# Nanobody variants against a *Gemmata* lipoprotein

The target was a lipoprotein from *Gemmata* sp. JC673.

Target sequence: MRLRIAFSLALAGALAVAGCGTKGDLAGGQVPVKGKVVGKEGKGVGPLAMRFYPTEPGRSNGTGESAADGTFSAKTSSTVDGLIPGKYKVTLAPLPKPGAAPVPIPAKYADESSSDLIVEVASGKDLTIELK

Starting nanobody, numbered sequentially along the chain: QVQLVESGGGLVQAGGSLRLSCVVSGSIEDVEVEGWYRQAPGKQRELVAAIYKENEPDYVDSVKGRFTISKDNAKKTVYLQMNSLKPEDTADYFCNLFLFFYYFLDVWGQGTQVTVSS

Here is the predicted structure of the unmutated complex.
Amino acid sequence: MRLRIAFSLALAGALAVAGCGTKGDLAGGQVPVKGKVVGKEGKGVGPLAMRFYPTEPGRSNGTGESAADGTFSAKTSSTVDGLIPGKYKVTLAPLPKPGAAPVPIPAKYADESSSDLIVEVASGKDLTIELK
Amino acid sequence: QVQLVESGGGLVQAGGSLRLSCVVSGSIEDVEVEGWYRQAPGKQRELVAAIYKENEPDYVDSVKGRFTISKDNAKKTVYLQMNSLKPEDTADYFCNLFLFFYYFLDVWGQGTQVTVSS
Repeated sequence: MRLRIAFSLALAGALAVAGCGTKGDLAGGQVPVKGKVVGKEGKGVGPLAMRFYPTEPGRSNGTGESAADGTFSAKTSSTVDGLIPGKYKVTLAPLPKPGAAPVPIPAKYADESSSDLIVEVASGKDLTIELK
Repeated sequence: QVQLVESGGGLVQAGGSLRLSCVVSGSIEDVEVEGWYRQAPGKQRELVAAIYKENEPDYVDSVKGRFTISKDNAKKTVYLQMNSLKPEDTADYFCNLFLFFYYFLDVWGQGTQVTVSS
């Protein structure tokens, strides 16, 4: 008996399992990501560690690093260049530099919960990240 | 749990060369920068050479062209090739790592002494 079964109920339960899978992991479709981090006066800022947190589920986090002149590229992993297109929240942290103090950046950019840097990754689009 | 062991220092005449090694043991993830530091008596420790994750190495001006930092990930070893050594390069040399959470390791090795005589 079709019925009633329990079928509709098994579906509900079982699926929690299917719905709990790891989505968005390792999907192809990364595009090159490059850009520049600049301060209020347009000067490049770096070196910085960069992290890219997707604003929507289904995509992996990204990483990047700006050079002293502010230029950067981003990766999905150590072996996968670029990011899947979409919006990302960016965090920044100063890196040590020989012969200089680490570049000061506003503390709000250091943490995912406080950063307000949002970028949109798209094919053929260079990014500019302006610090306030 | 993480240990850093520096080696390769010694006494050398001015103009000579040394190759320092830093072996990293233990499990470390999310390394942003590997660096060589030095500390002369009575001075603060200074970063003299760095390897960044996505960028070329960088150096203090006083060692550019003479020192070369490199690494071998399979051996978990960071190197510092020091050529054309000068008496002002005399110091204890240390390696350390800068991690994703924006901090150095809490642990430093014993260092390796480099003494450059004139």

Nothing was measured in the laboratory: all structures and effects on binding were computed.

## Aromatic side chains of CDR3

In round 1, the binder change Tyr103→Lys was predicted to impair binding relative to the starting nanobody, which remained the parent sequence. Neither side chain made steady contact with the target. Elsewhere, binder Glu54 and Asn55 lost their hydrogen bonds to target Glu65, but the contacts did not explain how a change in CDR3 reached these CDR2 residues.

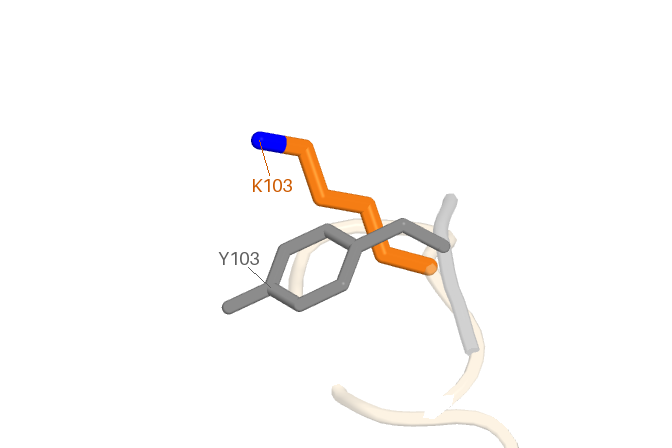
Tyr103→Lys is shown with the old side chain in gray and the new in orange; target residues, blue in the close-ups, are here too distant to be drawn. In every panel, a dashed line is a polar contact in that particular model; the text goes by what most predictions agree on, which may be fewer bonds.

Round 2 tested Phe98→Leu, and predicted affinity was much lower. Binder Phe98 had rested against target Leu95 and Pro96, whereas leucine reached only Pro96. The pose shifted, and binder Glu32 and Val33 also came away from target Leu95. The broad ring probably supported a hydrophobic patch that the smaller side chain could not hold together.

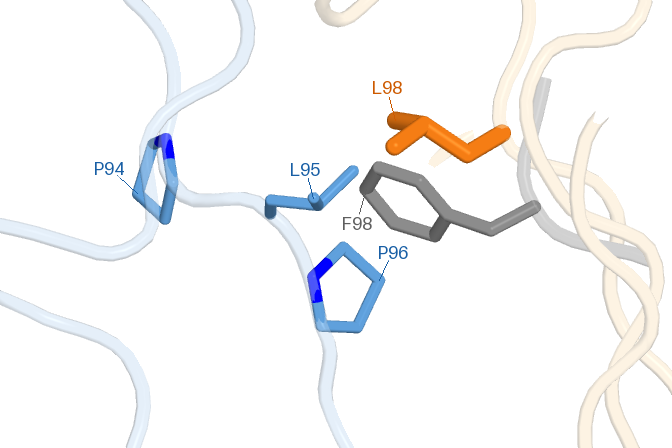
Phe98→Leu is shown beside target Pro94, Leu95 and Pro96.

## CDR1 and CDR2 around positions 32 and 52

The round 3 combination, Glu32→Arg/Ala50→Lys/Tyr52→Asn, was computed to be highly unfavorable. In the parent sequence, Glu32 formed a salt bridge with target Arg51, and Ala50 lay against target Pro98. Binder Tyr52 contacted target Pro47, Leu95 and Pro96 and hydrogen-bonded to the Pro96 backbone. The variant docked differently: its Arg32 had no stable partner, its Lys50 hydrogen-bonded to target Asn61 and the Arg59 backbone, and its Asn52 only grazed target Glu112. The loss could not be assigned to any one change.

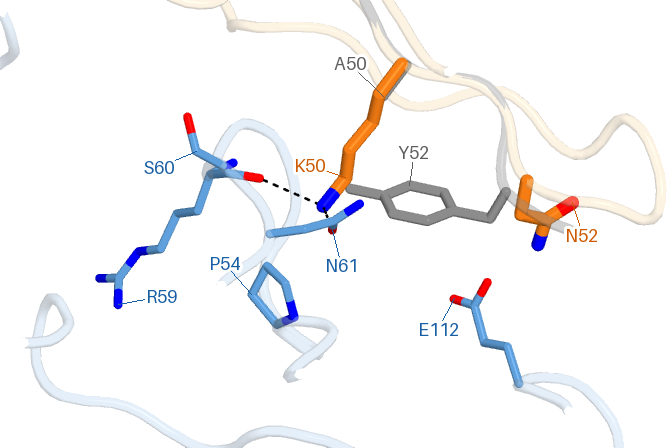
Tyr52→Asn and Ala50→Lys are shown with target Pro54, Arg59, Ser60, Asn61 and Glu112, with the old binder overlaid on the new pose.

In round 4, Tyr52→Asp underperformed the parent sequence in silico by a wide margin. The variant could not be placed reliably on the target, so no new contacts could be read. Aspartate is short and charged, and was presumably a poor substitute for a ring lying among the target's prolines and leucine.

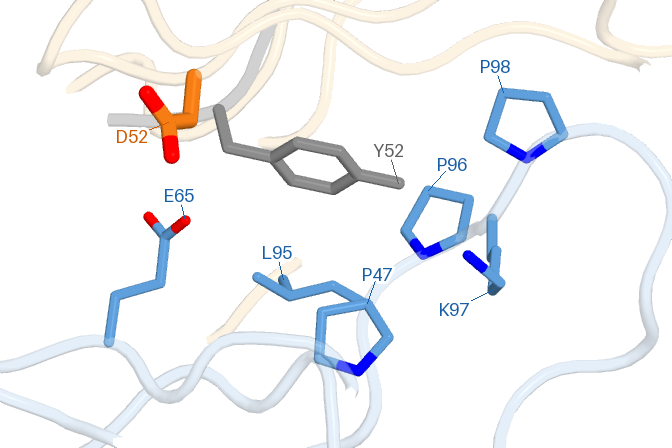
Tyr52→Asp is overlaid on the earlier pose, near target Pro47, Glu65 and Leu95 to Pro98.

Tyr52→Arg, in round 5, was far inferior by the score. Arginine kept the hydrogen bond to the target Pro96 backbone and added a salt bridge with target Glu65, but it gave up the ring's packing and brought a positive charge close to target Lys97. The pose moved, separating binder Val33 from target Leu95 and binder Glu54 from target Glu65. The new ion pair apparently did not repay these costs.

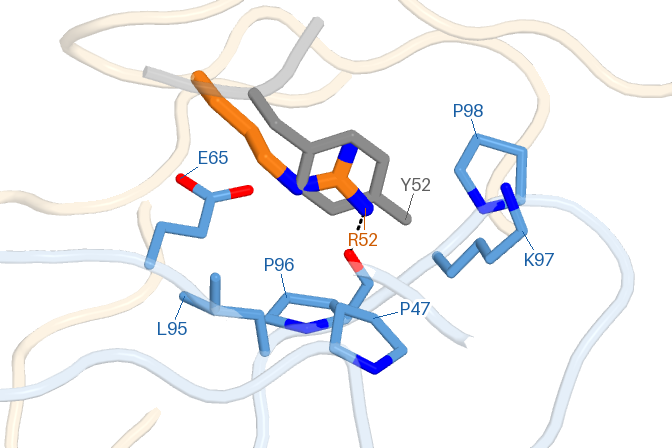
Tyr52→Arg is shown among target Pro47, Glu65, Leu95, Pro96, Lys97 and Pro98.

With Tyr52→Lys in round 6, predicted affinity was much lower than for the parent sequence. No dependable binding geometry emerged. A flexible chain ending in a charge offers little of the flat surface that tyrosine presented to target Pro47, Leu95 and Pro96, which may account for the result.

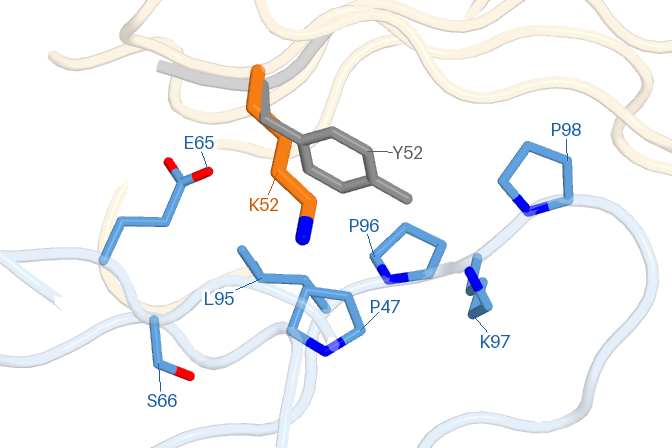
Tyr52→Lys is superimposed on the earlier pose, with target Pro47, Glu65, Ser66 and Leu95 to Pro98.

Round 7 introduced Glu32→Leu, which was predicted to impair binding severely. Binder Glu32 had paired with target Arg51 and leaned on Leu95, although it also lay near the like-charged target Glu65. Leucine made only glancing contact with target Ala49 and Leu95. In the shifted pose, binder Phe100 reached target Thr63, but binder Val33, Tyr52 and Glu54 lost contacts with target Leu95, Pro47 and Glu65, respectively. The salt bridge seemed to have been lost with little to compensate for it.

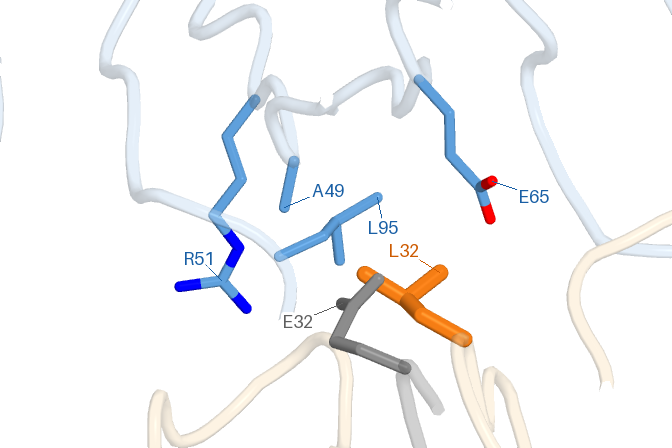
Glu32→Leu is shown with target Ala49, Arg51, Glu65 and Leu95.

## Residues facing target Arg51 and the proline-rich loop

Phe100→Leu was computed to be unfavorable in round 8. Both side chains lay against target Arg51, and the one contact lost was between binder Glu32 and target Leu95. An aromatic face can interact with arginine's flat, charged guanidinium group in a way that leucine cannot, so the retained contact may have been of lower quality.

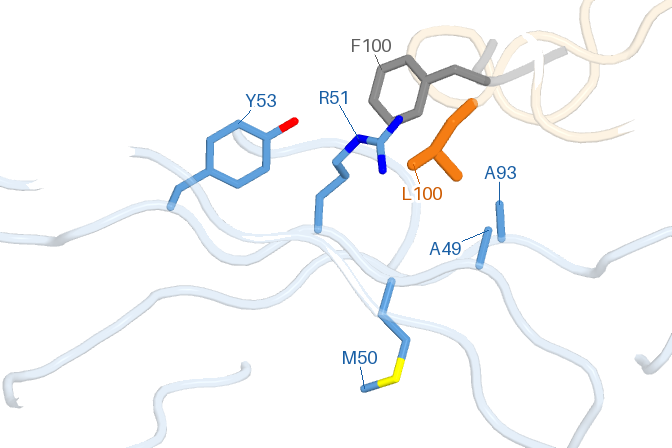
Phe100→Leu is shown with target Ala49, Met50, Arg51, Tyr53 and Ala93.

In round 9, Tyr52→Trp greatly underperformed in silico. Although the position stayed aromatic, the placement of the nanobody became uncertain. Tryptophan is bulkier and lacks tyrosine's hydroxyl, so it may have been unable to combine packing with the hydrogen bond to the target Pro96 backbone.

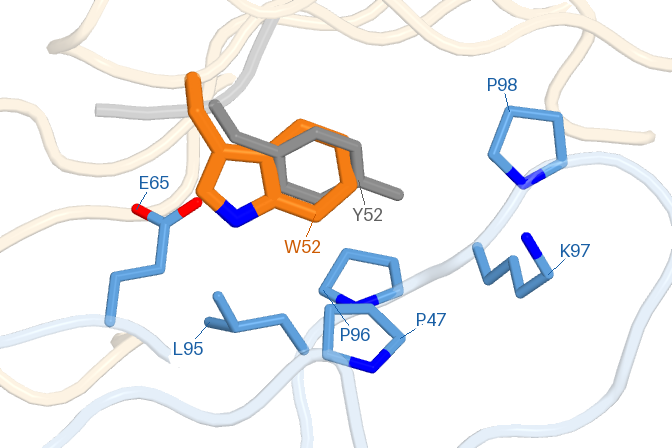
Tyr52→Trp is laid onto the earlier pose, beside target Pro47, Glu65 and Leu95 to Pro98.

Round 10 combined Glu32→Phe/Tyr52→Trp/Tyr59→Leu and was inferior to the parent sequence by the score. Binder Phe32 contacted target Ala49 and Leu95, and binder Trp52 spread across target Pro47, Glu65, Leu95, Lys97 and Pro98. Binder position 59 just brushed target Pro98 before and after, while binder Asn55 gained a backbone hydrogen bond to target Glu65. The deficit was smaller than with Trp52 alone, suggesting that one or both accompanying changes helped to accommodate it. Even so, the added packing apparently did not replace the lost salt bridge to target Arg51 and hydrogen bond to Pro96.

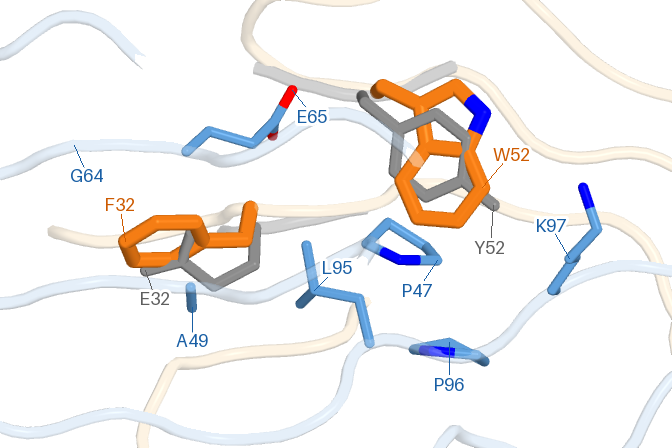
Tyr52→Trp and Glu32→Phe are shown with target Pro47, Ala49, Gly64, Glu65 and Leu95 to Lys97.

## CDR3 positions 102 to 106 and sites in CDR1 and CDR2

Round 11 combined Asp30→Asn/Glu32→Val/Tyr102→Gly, was predicted to improve binding, and supplied the new parent sequence. Binder position 30 had no steady partner in either form. Val32 gave up the salt bridge and only skimmed target Ala49, Arg51 and Leu95. Where binder Tyr102 had touched target Ala93, Gly102 formed a backbone-to-backbone hydrogen bond with target Glu112.

The pose shifted, bringing binder Tyr52, Lys53 and Phe100 against target Lys97, Glu65 and Tyr53, respectively, while binder Val33, Tyr52 and Glu54 lost the same contacts as in round 7. Binder Phe104, previously on target Pro96, now lay across the target's strands. Glycine's backbone freedom may have allowed CDR3 to settle differently, but no variant isolated any of the three changes.

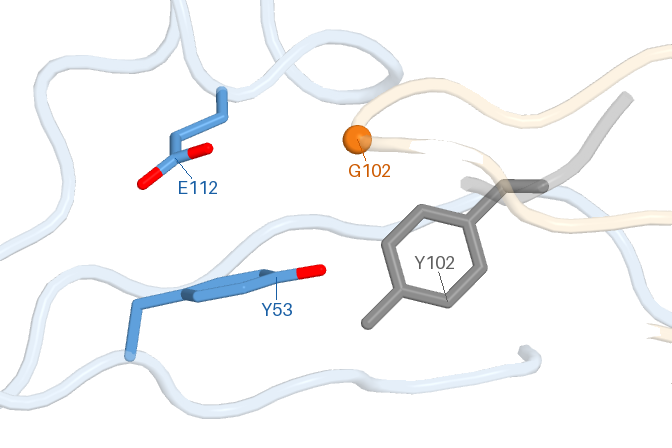
Tyr102→Gly is shown with target Tyr53 and Glu112, with the old binder overlaid on the new pose.

After Phe104→Tyr in round 12, predicted affinity was lower than for the new parent sequence. Binder Phe104 had nestled among target Ala49, Arg51, Thr91, Leu92, Ala93 and Ala110, with a main-chain hydrogen bond to Ala110. Tyrosine retained packing only with Ala49 and Ala93, and hydrogen-bonded to Arg51. Gains elsewhere included a salt bridge from binder Asp58 to target Lys97, but binder Gly102 and Phe100 parted from target Glu112 and Tyr53. The added hydroxyl probably kept the ring from seating in this largely nonpolar site.

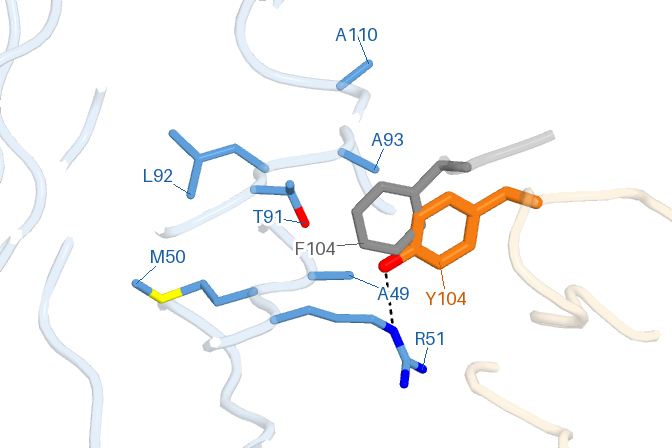
Phe104→Tyr is shown with target Ala49 to Arg51, Thr91 to Ala93 and Ala110.

Tyr59→Trp, tested in round 13, was computed to be strongly unfavorable. Binder Tyr59 had made only marginal contact with target Pro98, yet the variant yielded no trustworthy pose. That slight contact did not explain so large an effect.

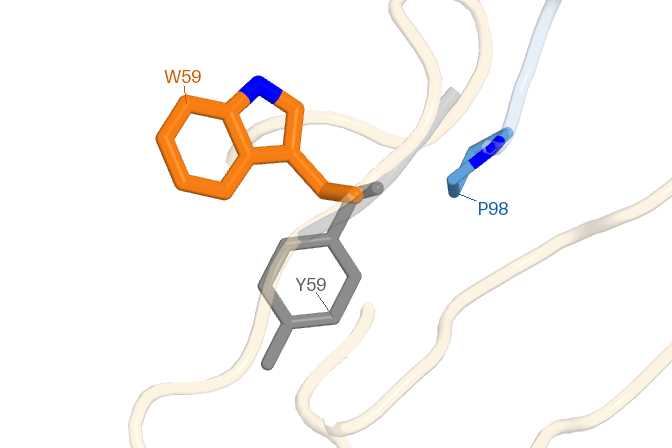
Tyr59→Trp is superimposed on the earlier pose, next to target Pro98.

In round 14, Phe104→Leu underperformed the parent sequence in silico. The ring's extensive contacts shrank to a light touch on target Ala110. Binder Phe100 left target Tyr53 and gained contacts along Ala49 to Arg51, binder Tyr52 lost target Leu95, and the salt bridge between binder Glu54 and target Lys75 broke. Together with round 12, this suggested that the site required both the size and the nonpolar character of phenylalanine.

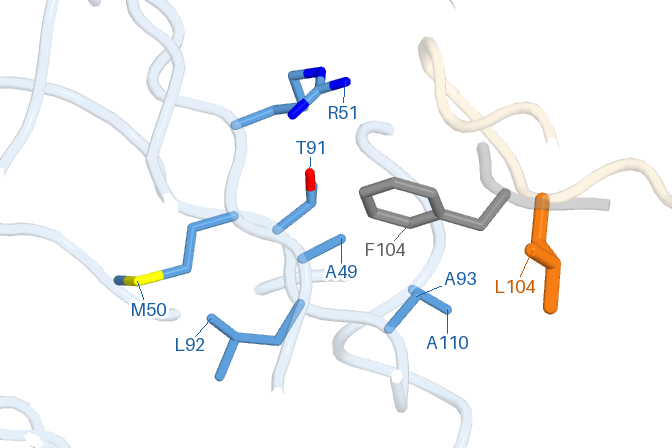
Phe104→Leu is shown with target Ala49 to Arg51, Thr91 to Ala93 and Ala110.

Round 15 repeated Tyr103→Lys, which outperformed the parent sequence in silico and was carried forward. Both side chains lay against target Asp111, and binder Phe104 gained a contact with target Met50. A positive charge plausibly suited the acidic Asp111 and Glu112 of the target, although no salt bridge was modelled. In round 1, position 103 had lacked a steady partner, which may explain why the same change had the opposite effect there.

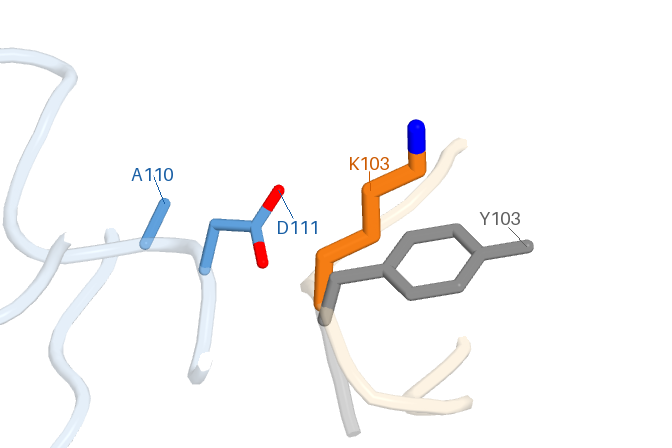
Tyr103→Lys is shown with target Ala110 and Asp111, with the old binder overlaid on the new pose.

Asp106→Ser, in round 16, left predicted affinity essentially unchanged and was not retained. Neither side chain engaged the target consistently, in keeping with a position outside the interface.

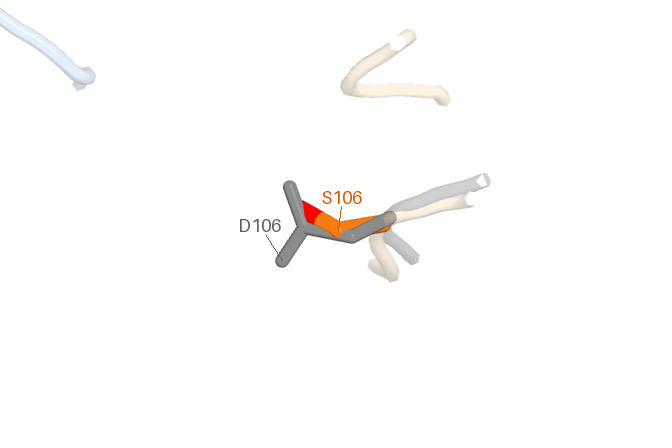
Asp106→Ser is shown with no target residue near enough to be drawn.

In round 17, Gly102→Glu was predicted to impair binding. The backbone hydrogen bond to target Glu112 disappeared, and glutamate found no lasting partner. Binder Lys103, Phe104 and Tyr52 lost target Asp111, Thr91 and Lys97, respectively, although binder Asp58 and Phe98 gained contacts. A side chain may have restricted the loop's conformation, and a negative one may also have been repelled by the target's acidic pair.

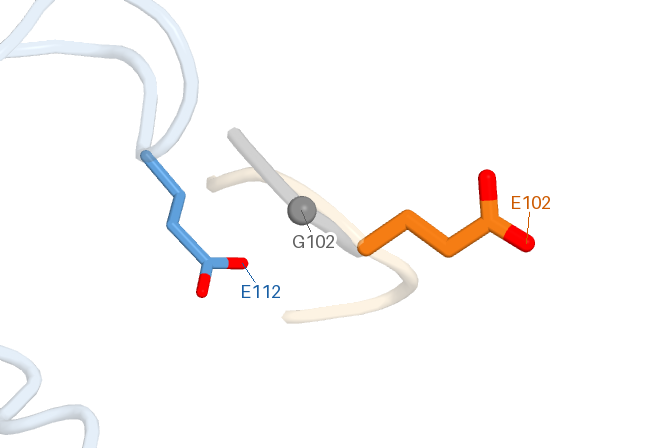
Gly102→Glu is shown beside target Glu112.

## The interface as a whole

The best design came from round 15 and carried Asp30→Asn/Glu32→Val/Tyr102→Gly/Tyr103→Lys. It was far superior to the starting nanobody by the score, and its interface was predicted with confidence.

Final sequence: QVQLVESGGGLVQAGGSLRLSCVVSGSIENVVVEGWYRQAPGKQRELVAAIYKENEPDYVDSVKGRFTISKDNAKKTVYLQMNSLKPEDTADYFCNLFLFFGKFLDVWGQGTQVTVSS

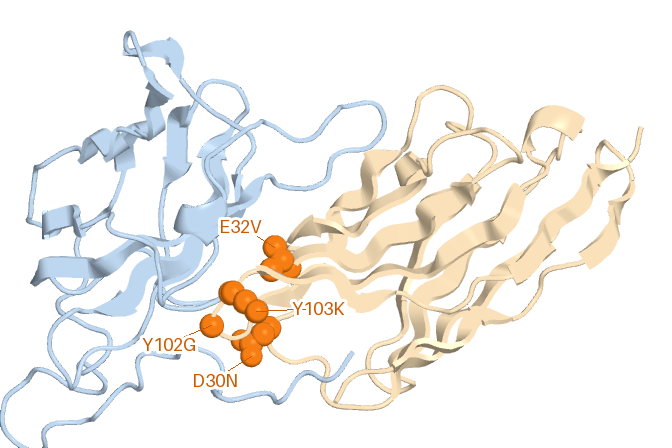
The final complex is shown with the target in pale blue, the binder in pale orange and the side chains that differ from the start as orange spheres.

At the target's proline-rich loop, Leu95 to Pro98, the predictions favored broad nonpolar contact. Binder Tyr52 supplied both a ring and a hydrogen bond to the target backbone, supported by binder Phe98, Leu47, Ala50 and Asp58. Nearby, binder Lys53 lay against target Glu65, and binder Glu54 paired with target Lys75.

On the target's strands, the predictions favored phenylalanine at binder position 100, against target Arg51 and Tyr53, and at position 104, in the site lined by target Ala49 to Arg51, Thr91 to Ala93 and Ala110. Beside target Asp111 and Glu112, they favored glycine at binder position 102 and, once CDR3 lay there, lysine at 103.

The predictions disfavored leucine in place of binder Phe98, Phe100 or Phe104, a hydroxyl on ring 104, a charge at 52, tryptophan at 52 or 59, and glutamate at 102. Binder Glu32 was replaced without a net predicted loss only when accompanying changes were present and CDR3 made new contacts around target Ala110 to Glu112.